# Swaps in a minibinder against a bacterial DUF6985 domain-containing protein

The target was a bacterial DUF6985 domain-containing protein.

Target sequence: MTHKFWGTIKEDDWAEFTSDITFSHPFFNEQNIEIFLGDEDGEEIEDFPTEQQLTEFAETYQMFIEDIESKLQSIQNKAFERYLELYAHFYENPDKSGKPALNIDSVEKHNDAIKDMTALRVSGGKILRLSIRYLLDTEHGLEFKFVDNQLVKMGGIAET

Starting binder sequence: SLKKELTDVIDKILKSKNEKAKKLLYENFPSIQNKNYSLSFAMSVKLIIRTLQRKYGLKVKVKIKR

Predicted complex (target, then binder):
């Protein structure tokens, strides 16, 4: 199946529909990141994404990319807020971690832990999710949910 | 179900001779020895395995049905 924006789309061995194009940005070290087309449990896709679905996904993605620098700043700020709330009590306290404090006291210092982006997912209802392998909690990761181009929720992967 | 399909993939990898894949799963998912995974956990493992397949050429057999 070929779409004018997404290119050649196939269902893969994981039952995912992926774009032929990839996402890339210097913040994530210019890695080519997969773009998944459709919701994560596949309920909005009956057999294959329709032409109309693919066009709507493209509009959602393009709005996100148009303002990518603002989106990345929001991701960085929210990720650091989560670090302070859930992880700092462990990593900044050698008595708990058994290691020297990381001294992560700014968004910029925290950014080193969020550069390993794993996937981007676009689905119906103008939903886009960005997932990251979080170096300080690789088991849960980080996921950022955008609806109508606004960040509305973040958490671990598959938690938004 | 997707949860069941993903759980089966994880179980097959952990029972395989693919020592590199198993090592990376244990390093990234300390709780992976519990076979009763939530969908959230299984999805997290899926993304890591897909990244390893794509970025490092990890050879893992996967077949999921919709």
């Amino acid at each position: 199946m070929t779409h004018k924006f997404w290119g050649t789309i196939k269902e893969d061995d994981w039952a995912e529909f992926t774009s032929d194009i990839t996402f890339s940005h210097p913040f994530f070290n210019e890695q080519n990141i997969e773009i998944f087309l459709g919701d994560e449990d596949g309920e909005e896709i009956e057999d294959f994404p329709t032409e109309q679905q693919l066009t709507e996904f493209a509009e959602t993605y393009q709005m996100f990319i148009e303002d990518i620098e603002s989106k990345l700043q929001s991701i960085q700020n929210k990720a650091f807020e989560r670090y302070l709330e859930l992880y700092a009590h462990f990593y900044e306290n050698p008595d708990k971690s058994g290691k020297p404090a990381l001294n992560i006291d700014s968004v910029e210092k925290h950014n080193d832990a969020i550069k390993d982006m794993t996937a981007l997912r676009v689905s119906g209802g103008k939903i886009l999710r960005l997932s990251i392998r979080y170096l300080l909690d690789t088991e849960h990761g980080l996921e950022f949910k955008f609806v109508d181009n606004q960040l509305v929720k973040m958490g671990g992967i598959a938690e938004t | 179900s997707l949860k069941k399909e993903l759980t089966d993939v994880i179980d097959k990898i952990l029972k395989s001779k693919n020592e590199k894949a198993k090592k990376l799963l244990y390093e990234n998912f300390p709780s992976i020895q519990n076979k009763n995974y939530s969908l959230s956990f299984a999805m997290s493992v899926k993304l890591i395995i897909r990244t390893l397949q794509r970025k490092y050429g990890l050879k893992v057999k996967v077949k999921i049905k919709r």

All structures and binding changes described here were predicted by computation, not observed in experiments.

## Lys12His, Lys15Glu, Asn28Asp and Gln33Asn

With Lys12His, Lys15Glu, Asn28Asp and Gln33Asn, the binder's predicted affinity rose. Only position 28, in the second helix, contacted the target steadily. Asn28 had hydrogen-bonded to target Arg133, whereas the negatively charged Asp28 formed a salt bridge with it and still engaged target Thr138. That pairing may have helped, although it was not tested alone. This candidate became the parent sequence, the basis for further swaps and comparisons.

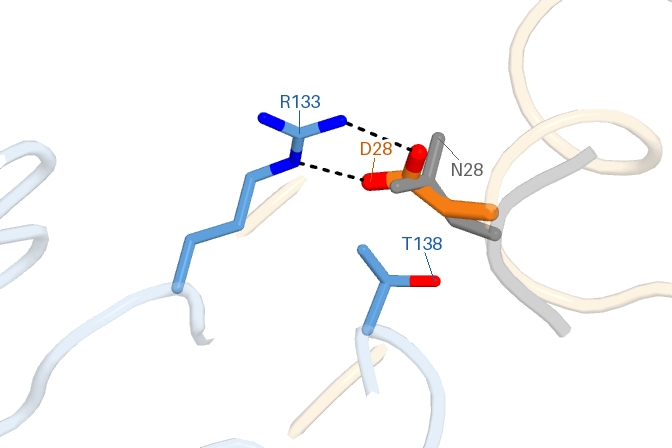
Asn28Asp beside target Arg133 and Thr138, with the old side chain gray, the new one orange and target residues blue. These views use one predicted model apiece and draw its polar contacts as dashes; the text goes by what most predictions agree on, which may be fewer bonds.

## Leu39Tyr and Lys46Tyr

Swapping in Leu39Tyr and Lys46Tyr left a weaker predicted binder. Both lay in the third helix, where position 39 shifted its packing from target Gly42 to Ala158. Lys46 had formed salt bridges with target Glu16 and Glu40, while Tyr46 offered a neutral hydrogen bond to Glu16. Losing the charge probably outweighed any relief of repulsion from target Arg121. The parent sequence was retained.

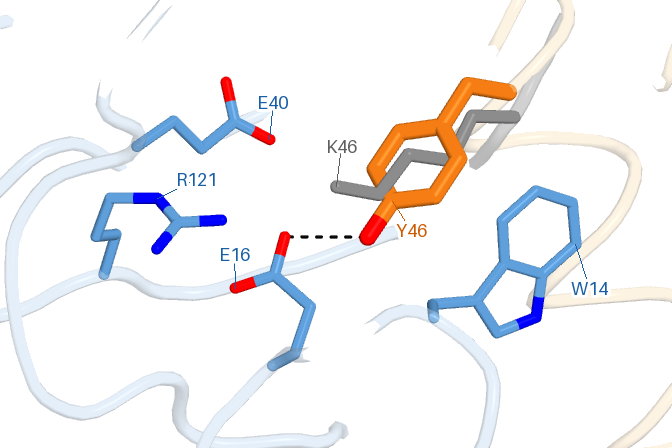
Lys46Tyr with target Trp14, Glu16, Glu40 and Arg121.

## Leu2Lys and Asp28Asn

Once the binder acquired Leu2Lys and Asp28Asn, the modelled complex was about as stable as before. In the first helix, Lys2 hydrogen-bonded to the backbone of target Glu40 and Gly42, where leucine had packed. Asn28 returned to a hydrogen bond with target Arg133. The effects may have cancelled, or both may have been small. Neither swap was kept.

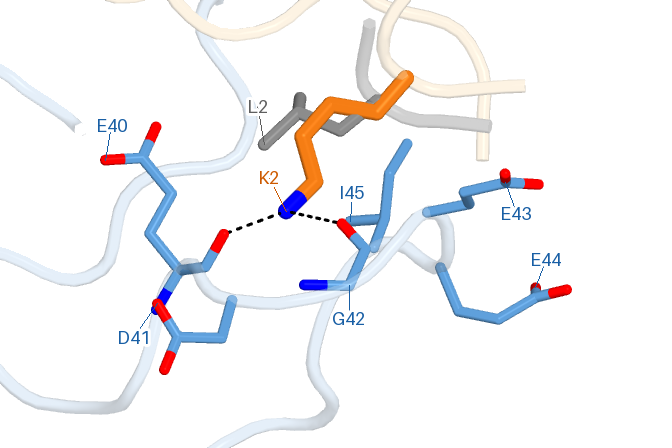
Leu2Lys beside the target stretch from Glu40 to Ile45.

## Ser1Met, Asp28Gln, Phe41Asp and Met43Arg

The binder was altered by Ser1Met, Asp28Gln, Phe41Asp and Met43Arg. Its predicted grip loosened sharply, and it could not be placed reliably on the target. In the parent sequence, Met43 had packed against target Glu40 and Ala158, and Phe41 had grazed target Glu139. Asp41 might have repelled that glutamate, while Gln28 removed the charge facing target Arg133. The candidate was dropped.

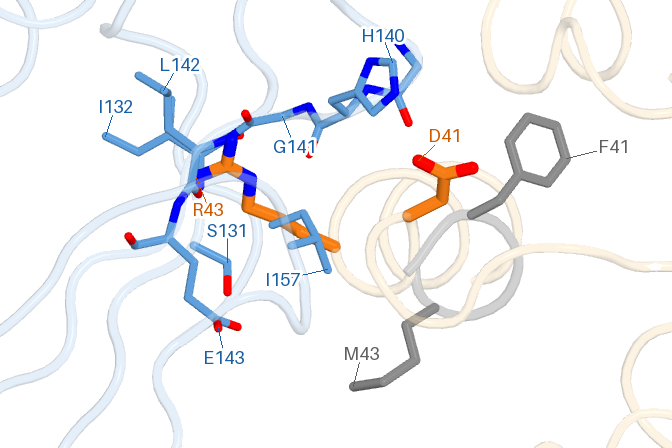
Met43Arg and Phe41Asp overlaid on the parent's pose, near target Glu139, His140 and Ile157.

## Ser31Arg, Arg50Asn and Arg66Ile

With Ser31Arg, Arg50Asn and Arg66Ile, predicted affinity fell steeply and the binding mode became uncertain. Ser31 had hydrogen-bonded to target Glu139. Arg50 had paired with target Asp12 and Glu34, and the terminal Arg66 with target Glu11 and Asp47. Neutral replacements could not form those salt bridges, a plausible cost on this acidic surface. The parent sequence stood.

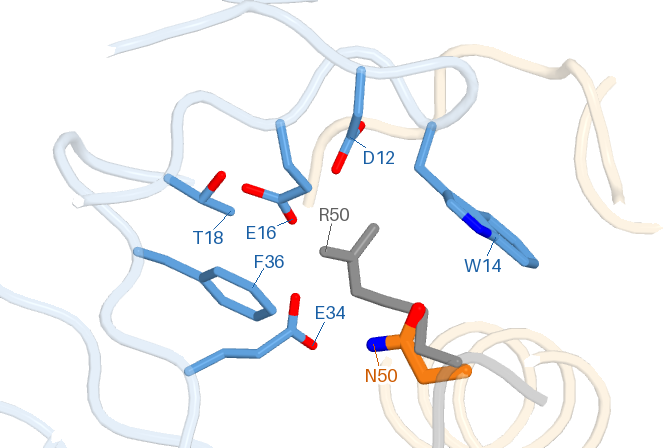
Arg50Asn overlaid on the parent's pose, with target Asp12, Trp14, Glu34 and Phe36.

## Leu39Ile, Leu47Phe and Ile49Val

Introducing Leu39Ile, Leu47Phe and Ile49Val into the third helix weakened predicted binding. Ile39 still lay against target Gly42, and the smaller Val49 against target Trp14. Phe47 kept leucine's contacts with target Phe36 and Ile157 and also reached Thr118 and Ala119. Binder Ser44 lost its packing on Ile157, so the ring may have crowded the site. The swaps were discarded.

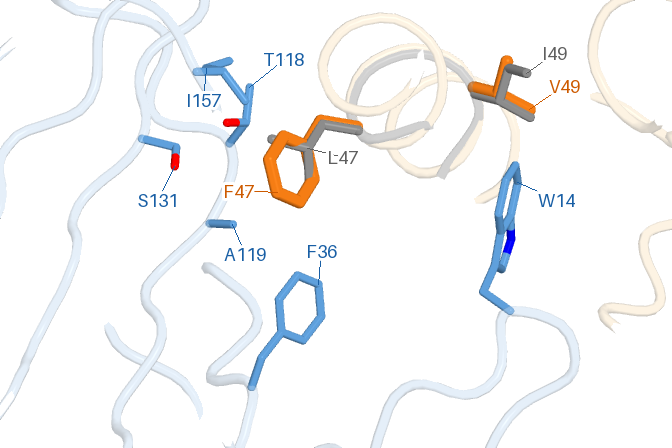
Leu47Phe and Ile49Val with target Trp14, Phe36, Thr118 and Ile157.

## Leu6Ile, Ile32Ser, Phe41Trp and Arg66His

After Leu6Ile, Ile32Ser, Phe41Trp and Arg66His, the computed complex was far less stable and had no dependable arrangement. Leu6 had rested on target Trp14, while Ile32 and Phe41 had only brushed target Glu139. Histidine, shorter and mostly neutral, was unlikely to preserve the salt bridges of Arg66, but the swaps could not be separated. None was kept.

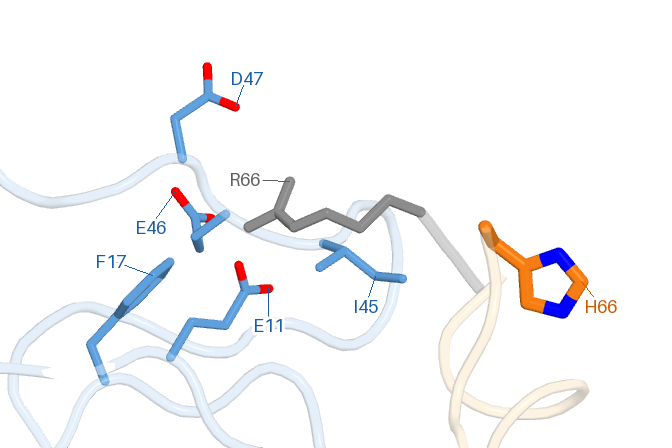
Arg66His overlaid on the parent's pose, near target Glu11, Glu46 and Asp47.

## Ile32Val, Leu47Glu and Leu52Ala

The binder received Ile32Val, Leu47Glu and Leu52Ala, and its modelled grip tightened. Neither Val32 nor Ala52 made lasting contact with the target. Glu47 gave up leucine's packing on target Phe36, stayed against Ile157 and hydrogen-bonded to target Thr118 and Ser131. Alongside the phenylalanine result, this suggested that these hydroxyl groups were better served by a polar partner than by extra bulk. The candidate became the parent sequence.

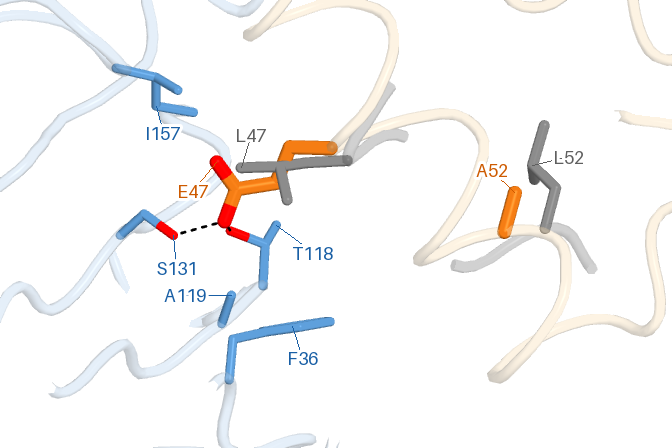
Leu47Glu and Leu52Ala, with target Phe36, Thr118, Ser131 and Ile157.

## Glu27Pro, Leu39Ala and Arg66Pro

With Glu27Pro, Leu39Ala and Arg66Pro, expected affinity dropped greatly, and no trustworthy pose emerged. Glu27 had scarcely met target Thr138, but proline could have disrupted the second helix just before binder Asp28. Ala39 shortened the side chain facing target Gly42, and Pro66 removed the charge that had paired with target Glu11 and Asp47. The candidate was set aside.

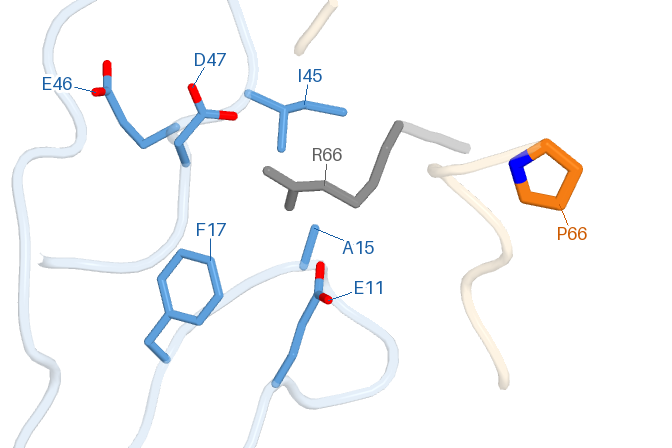
Arg66Pro overlaid on the parent's pose, near target Glu11, Ile45 and Asp47.

## Ser1Arg, Glu27Leu and Lys55Tyr

Swapping in Ser1Arg, Glu27Leu and Lys55Tyr gave a much weaker predicted binder whose position was unresolved. Ser1 and Glu27 had been marginal to the interface. Lys55, in the third helix, had formed a salt bridge with target Asp116 and hydrogen bonds to Gln31 and the Met117 backbone. A rigid, neutral tyrosine probably could not reproduce that network. The parent sequence remained.

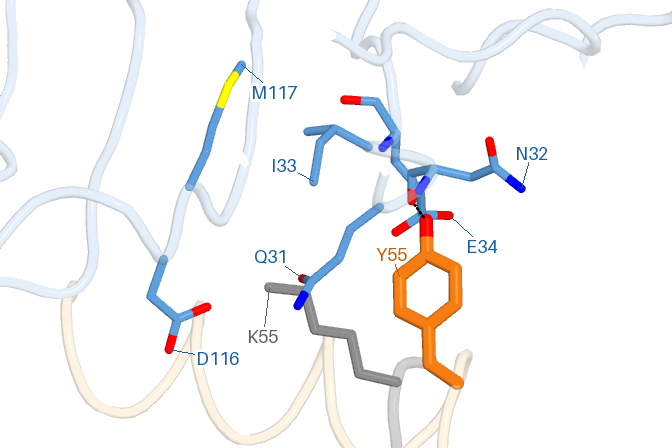
Lys55Tyr with target Gln31, Asp116 and Met117.

## Ser40Tyr, Lys55Thr, Val62Glu and Lys63Tyr

When the binder acquired Ser40Tyr, Lys55Thr, Val62Glu and Lys63Tyr, predicted stability declined severely and docking was uncertain. Tyr40 added bulk where serine had fitted against target Ala158, and Thr55 removed the charge facing target Asp116. Glu62 put an acid where valine had touched target Asp13 and Trp14, and Lys63 had been peripheral. Several swaps could thus have contributed, and none was retained.

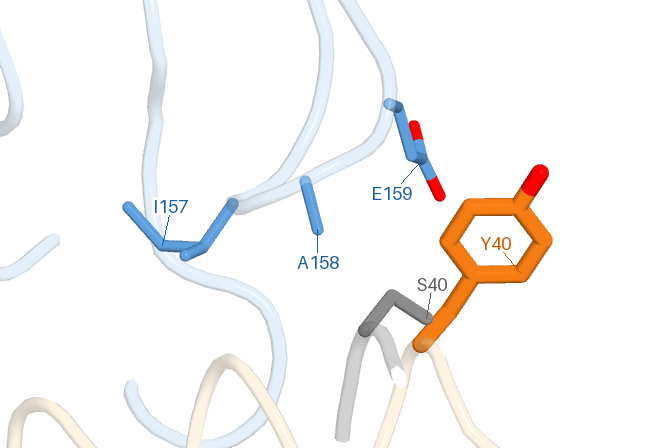
Ser40Tyr beside target Ile157, Ala158 and Glu159.

## Leu2Phe and Phe29Tyr

The binder was changed by Leu2Phe and Phe29Tyr, which greatly loosened its computed grip. Position 2 moved from target Ile45 to Trp14, while Tyr29 packed against target Glu139 as phenylalanine had. Elsewhere, binder Glu47 lost its hydrogen bonds to target Thr118 and Ser131. The interface may have shifted, but the local contacts did not explain so large an effect. Both swaps were dropped.

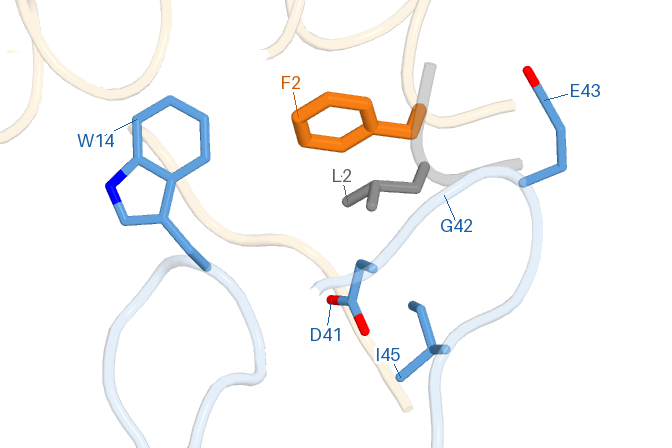
Leu2Phe with target Trp14, Gly42 and Ile45.

## Glu5Gln and Leu39Arg

With Glu5Gln and Leu39Arg, predicted affinity increased. Gln5 lightly touched target Ile45, whereas glutamate had made no steady contact. Arg39 exchanged leucine's packing on target Gly42 for a hydrogen bond to the Glu40 backbone. Both swaps made the binder more positive, which plausibly suited this acidic target loop. The candidate became the parent sequence.

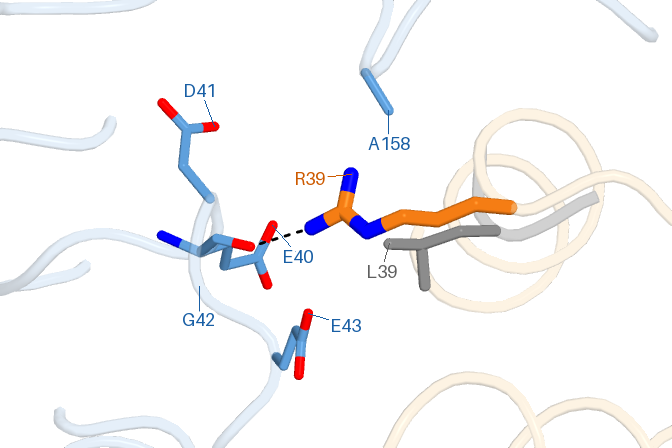
Leu39Arg with target Glu40, Asp41, Gly42 and Glu43.

## Asp28Ile, Ser31Asn and Val62Phe

Introducing Asp28Ile, Ser31Asn and Val62Phe left a far weaker predicted binder. Ile28 still packed on target Thr138 but lost the salt bridge to Arg133 and the backbone hydrogen bonds. Asn31 lost serine's hydrogen bonds to target Glu139. Phe62 touched target Asp13 as well as Trp14, which apparently did not offset the missing polar contacts. The swaps were not kept.

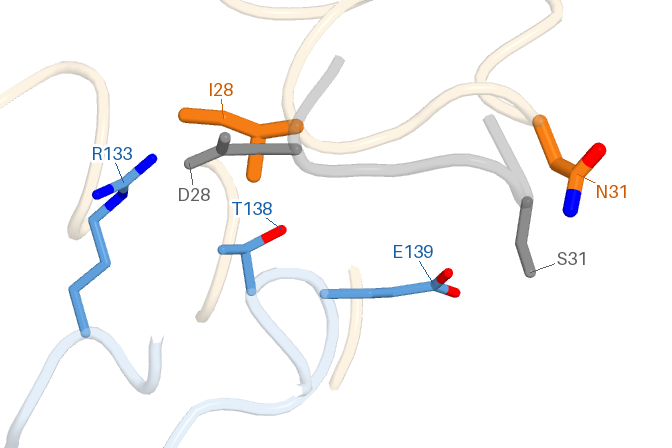
Asp28Ile and Ser31Asn with target Arg133, Thr138 and Glu139.

## Leu2Met, Ile49Gln and Arg66Phe

Once Leu2Met, Ile49Gln and Arg66Phe were in place, the modelled complex was much less stable and poorly defined. Leu2 had made little contact. Gln49 placed a polar group where isoleucine had packed on target Trp14, and Phe66 could not form a salt bridge with target Glu11. Either loss could have mattered, and the parent sequence stood.

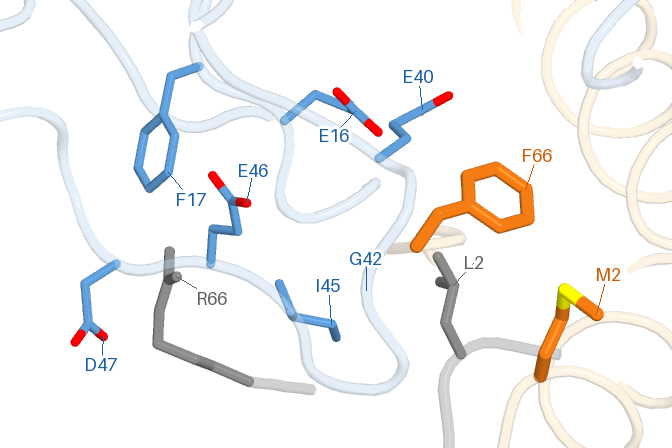
Arg66Phe and Leu2Met overlaid on the parent's pose, with target Phe17, Gly42 and Glu46.

## Phe29Trp, Ser31Thr, Arg54Leu and Lys63Arg

The binder took on Phe29Trp, Ser31Thr, Arg54Leu and Lys63Arg. Its predicted grip slackened drastically, leaving its placement in doubt. Leu54 removed the charge that had paired with target Glu34, and the larger Trp29 and Thr31 may have disturbed the loop that held target Glu139. Lys63 had only skimmed target Asp13. The candidate was discarded.

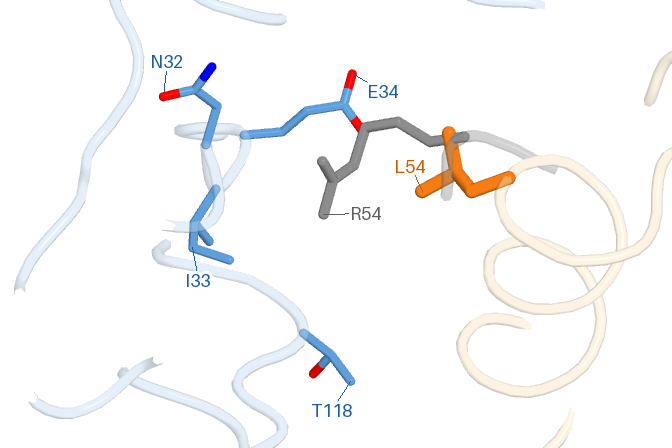
Arg54Leu overlaid on the parent's pose, near target Asn32, Glu34 and Thr118.

## Phe29Asn and Ile49Phe

With Phe29Asn and Ile49Phe, computed affinity fell sharply, and no reliable complex was obtained. Asn29 lacked the ring that had packed on target Glu139, and Phe49 may have fitted target Trp14 less well than isoleucine. Neither swap was carried forward.

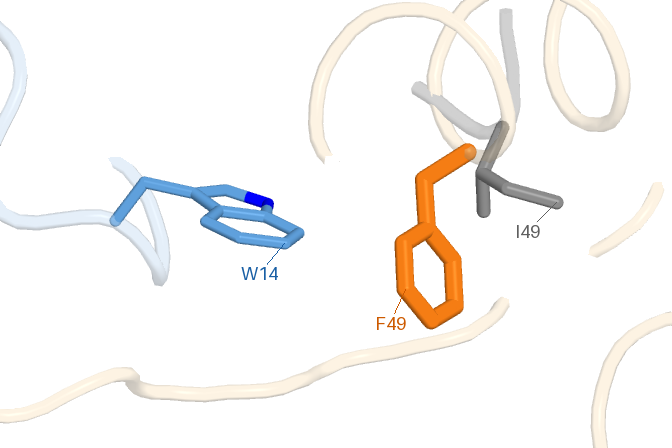
Ile49Phe beside target Trp14.

## The best design and the target's preferences

The best design carried Glu5Gln, Lys12His, Lys15Glu, Asn28Asp, Ile32Val, Gln33Asn, Leu39Arg, Leu47Glu and Leu52Ala. It was predicted to bind far better than the starting binder, with a confidently modelled interface.

Final binder sequence: SLKKQLTDVIDHILESKNEKAKKLLYEDFPSVNNKNYSRSFAMSVKEIIRTAQRKYGLKVKVKIKR

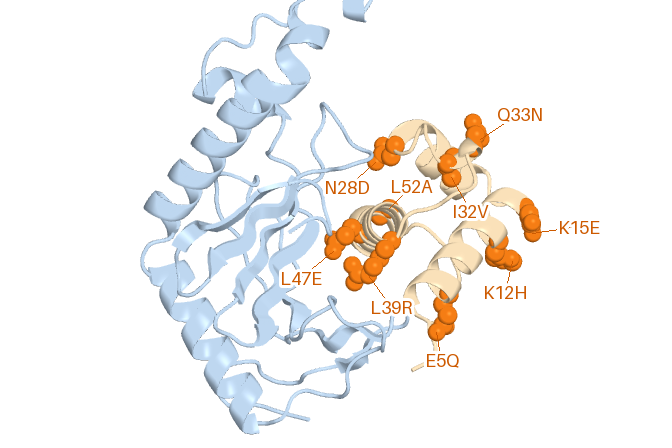
The final complex, with the target pale blue, the binder pale orange and side chains that differ from the start as orange spheres.

Because swaps always came in groups, preferences at single positions remained inferences. The predictions favored nonpolar binder residues Leu6, Ile49, Val62 and Ile64 around target Trp14, together with Arg50 and Gln53. They favored long, positive side chains at binder positions 46, 54, 55 and 66, facing target Glu16 and Glu40, Glu34, Asp116 and Glu11, respectively, and at 39, beside the Glu40 backbone.

Acids suited particular sites: binder Asp28 faced target Arg133, although asparagine appeared tolerable, and binder Glu47 hydrogen-bonded to target Thr118. Binder Phe29, Pro30, Ser31 and Phe41 held target Glu139, while binder Ser40, Met43 and Ser44 covered target Ile157 and Ala158.

The predictions argued against neutralizing the binder's basic contact residues, replacing Phe29, Ser31 or Ile49, and adding aromatic bulk at the interface. Overall, they favored matched charges and hydrogen bonds around a preserved nonpolar contact with target Trp14.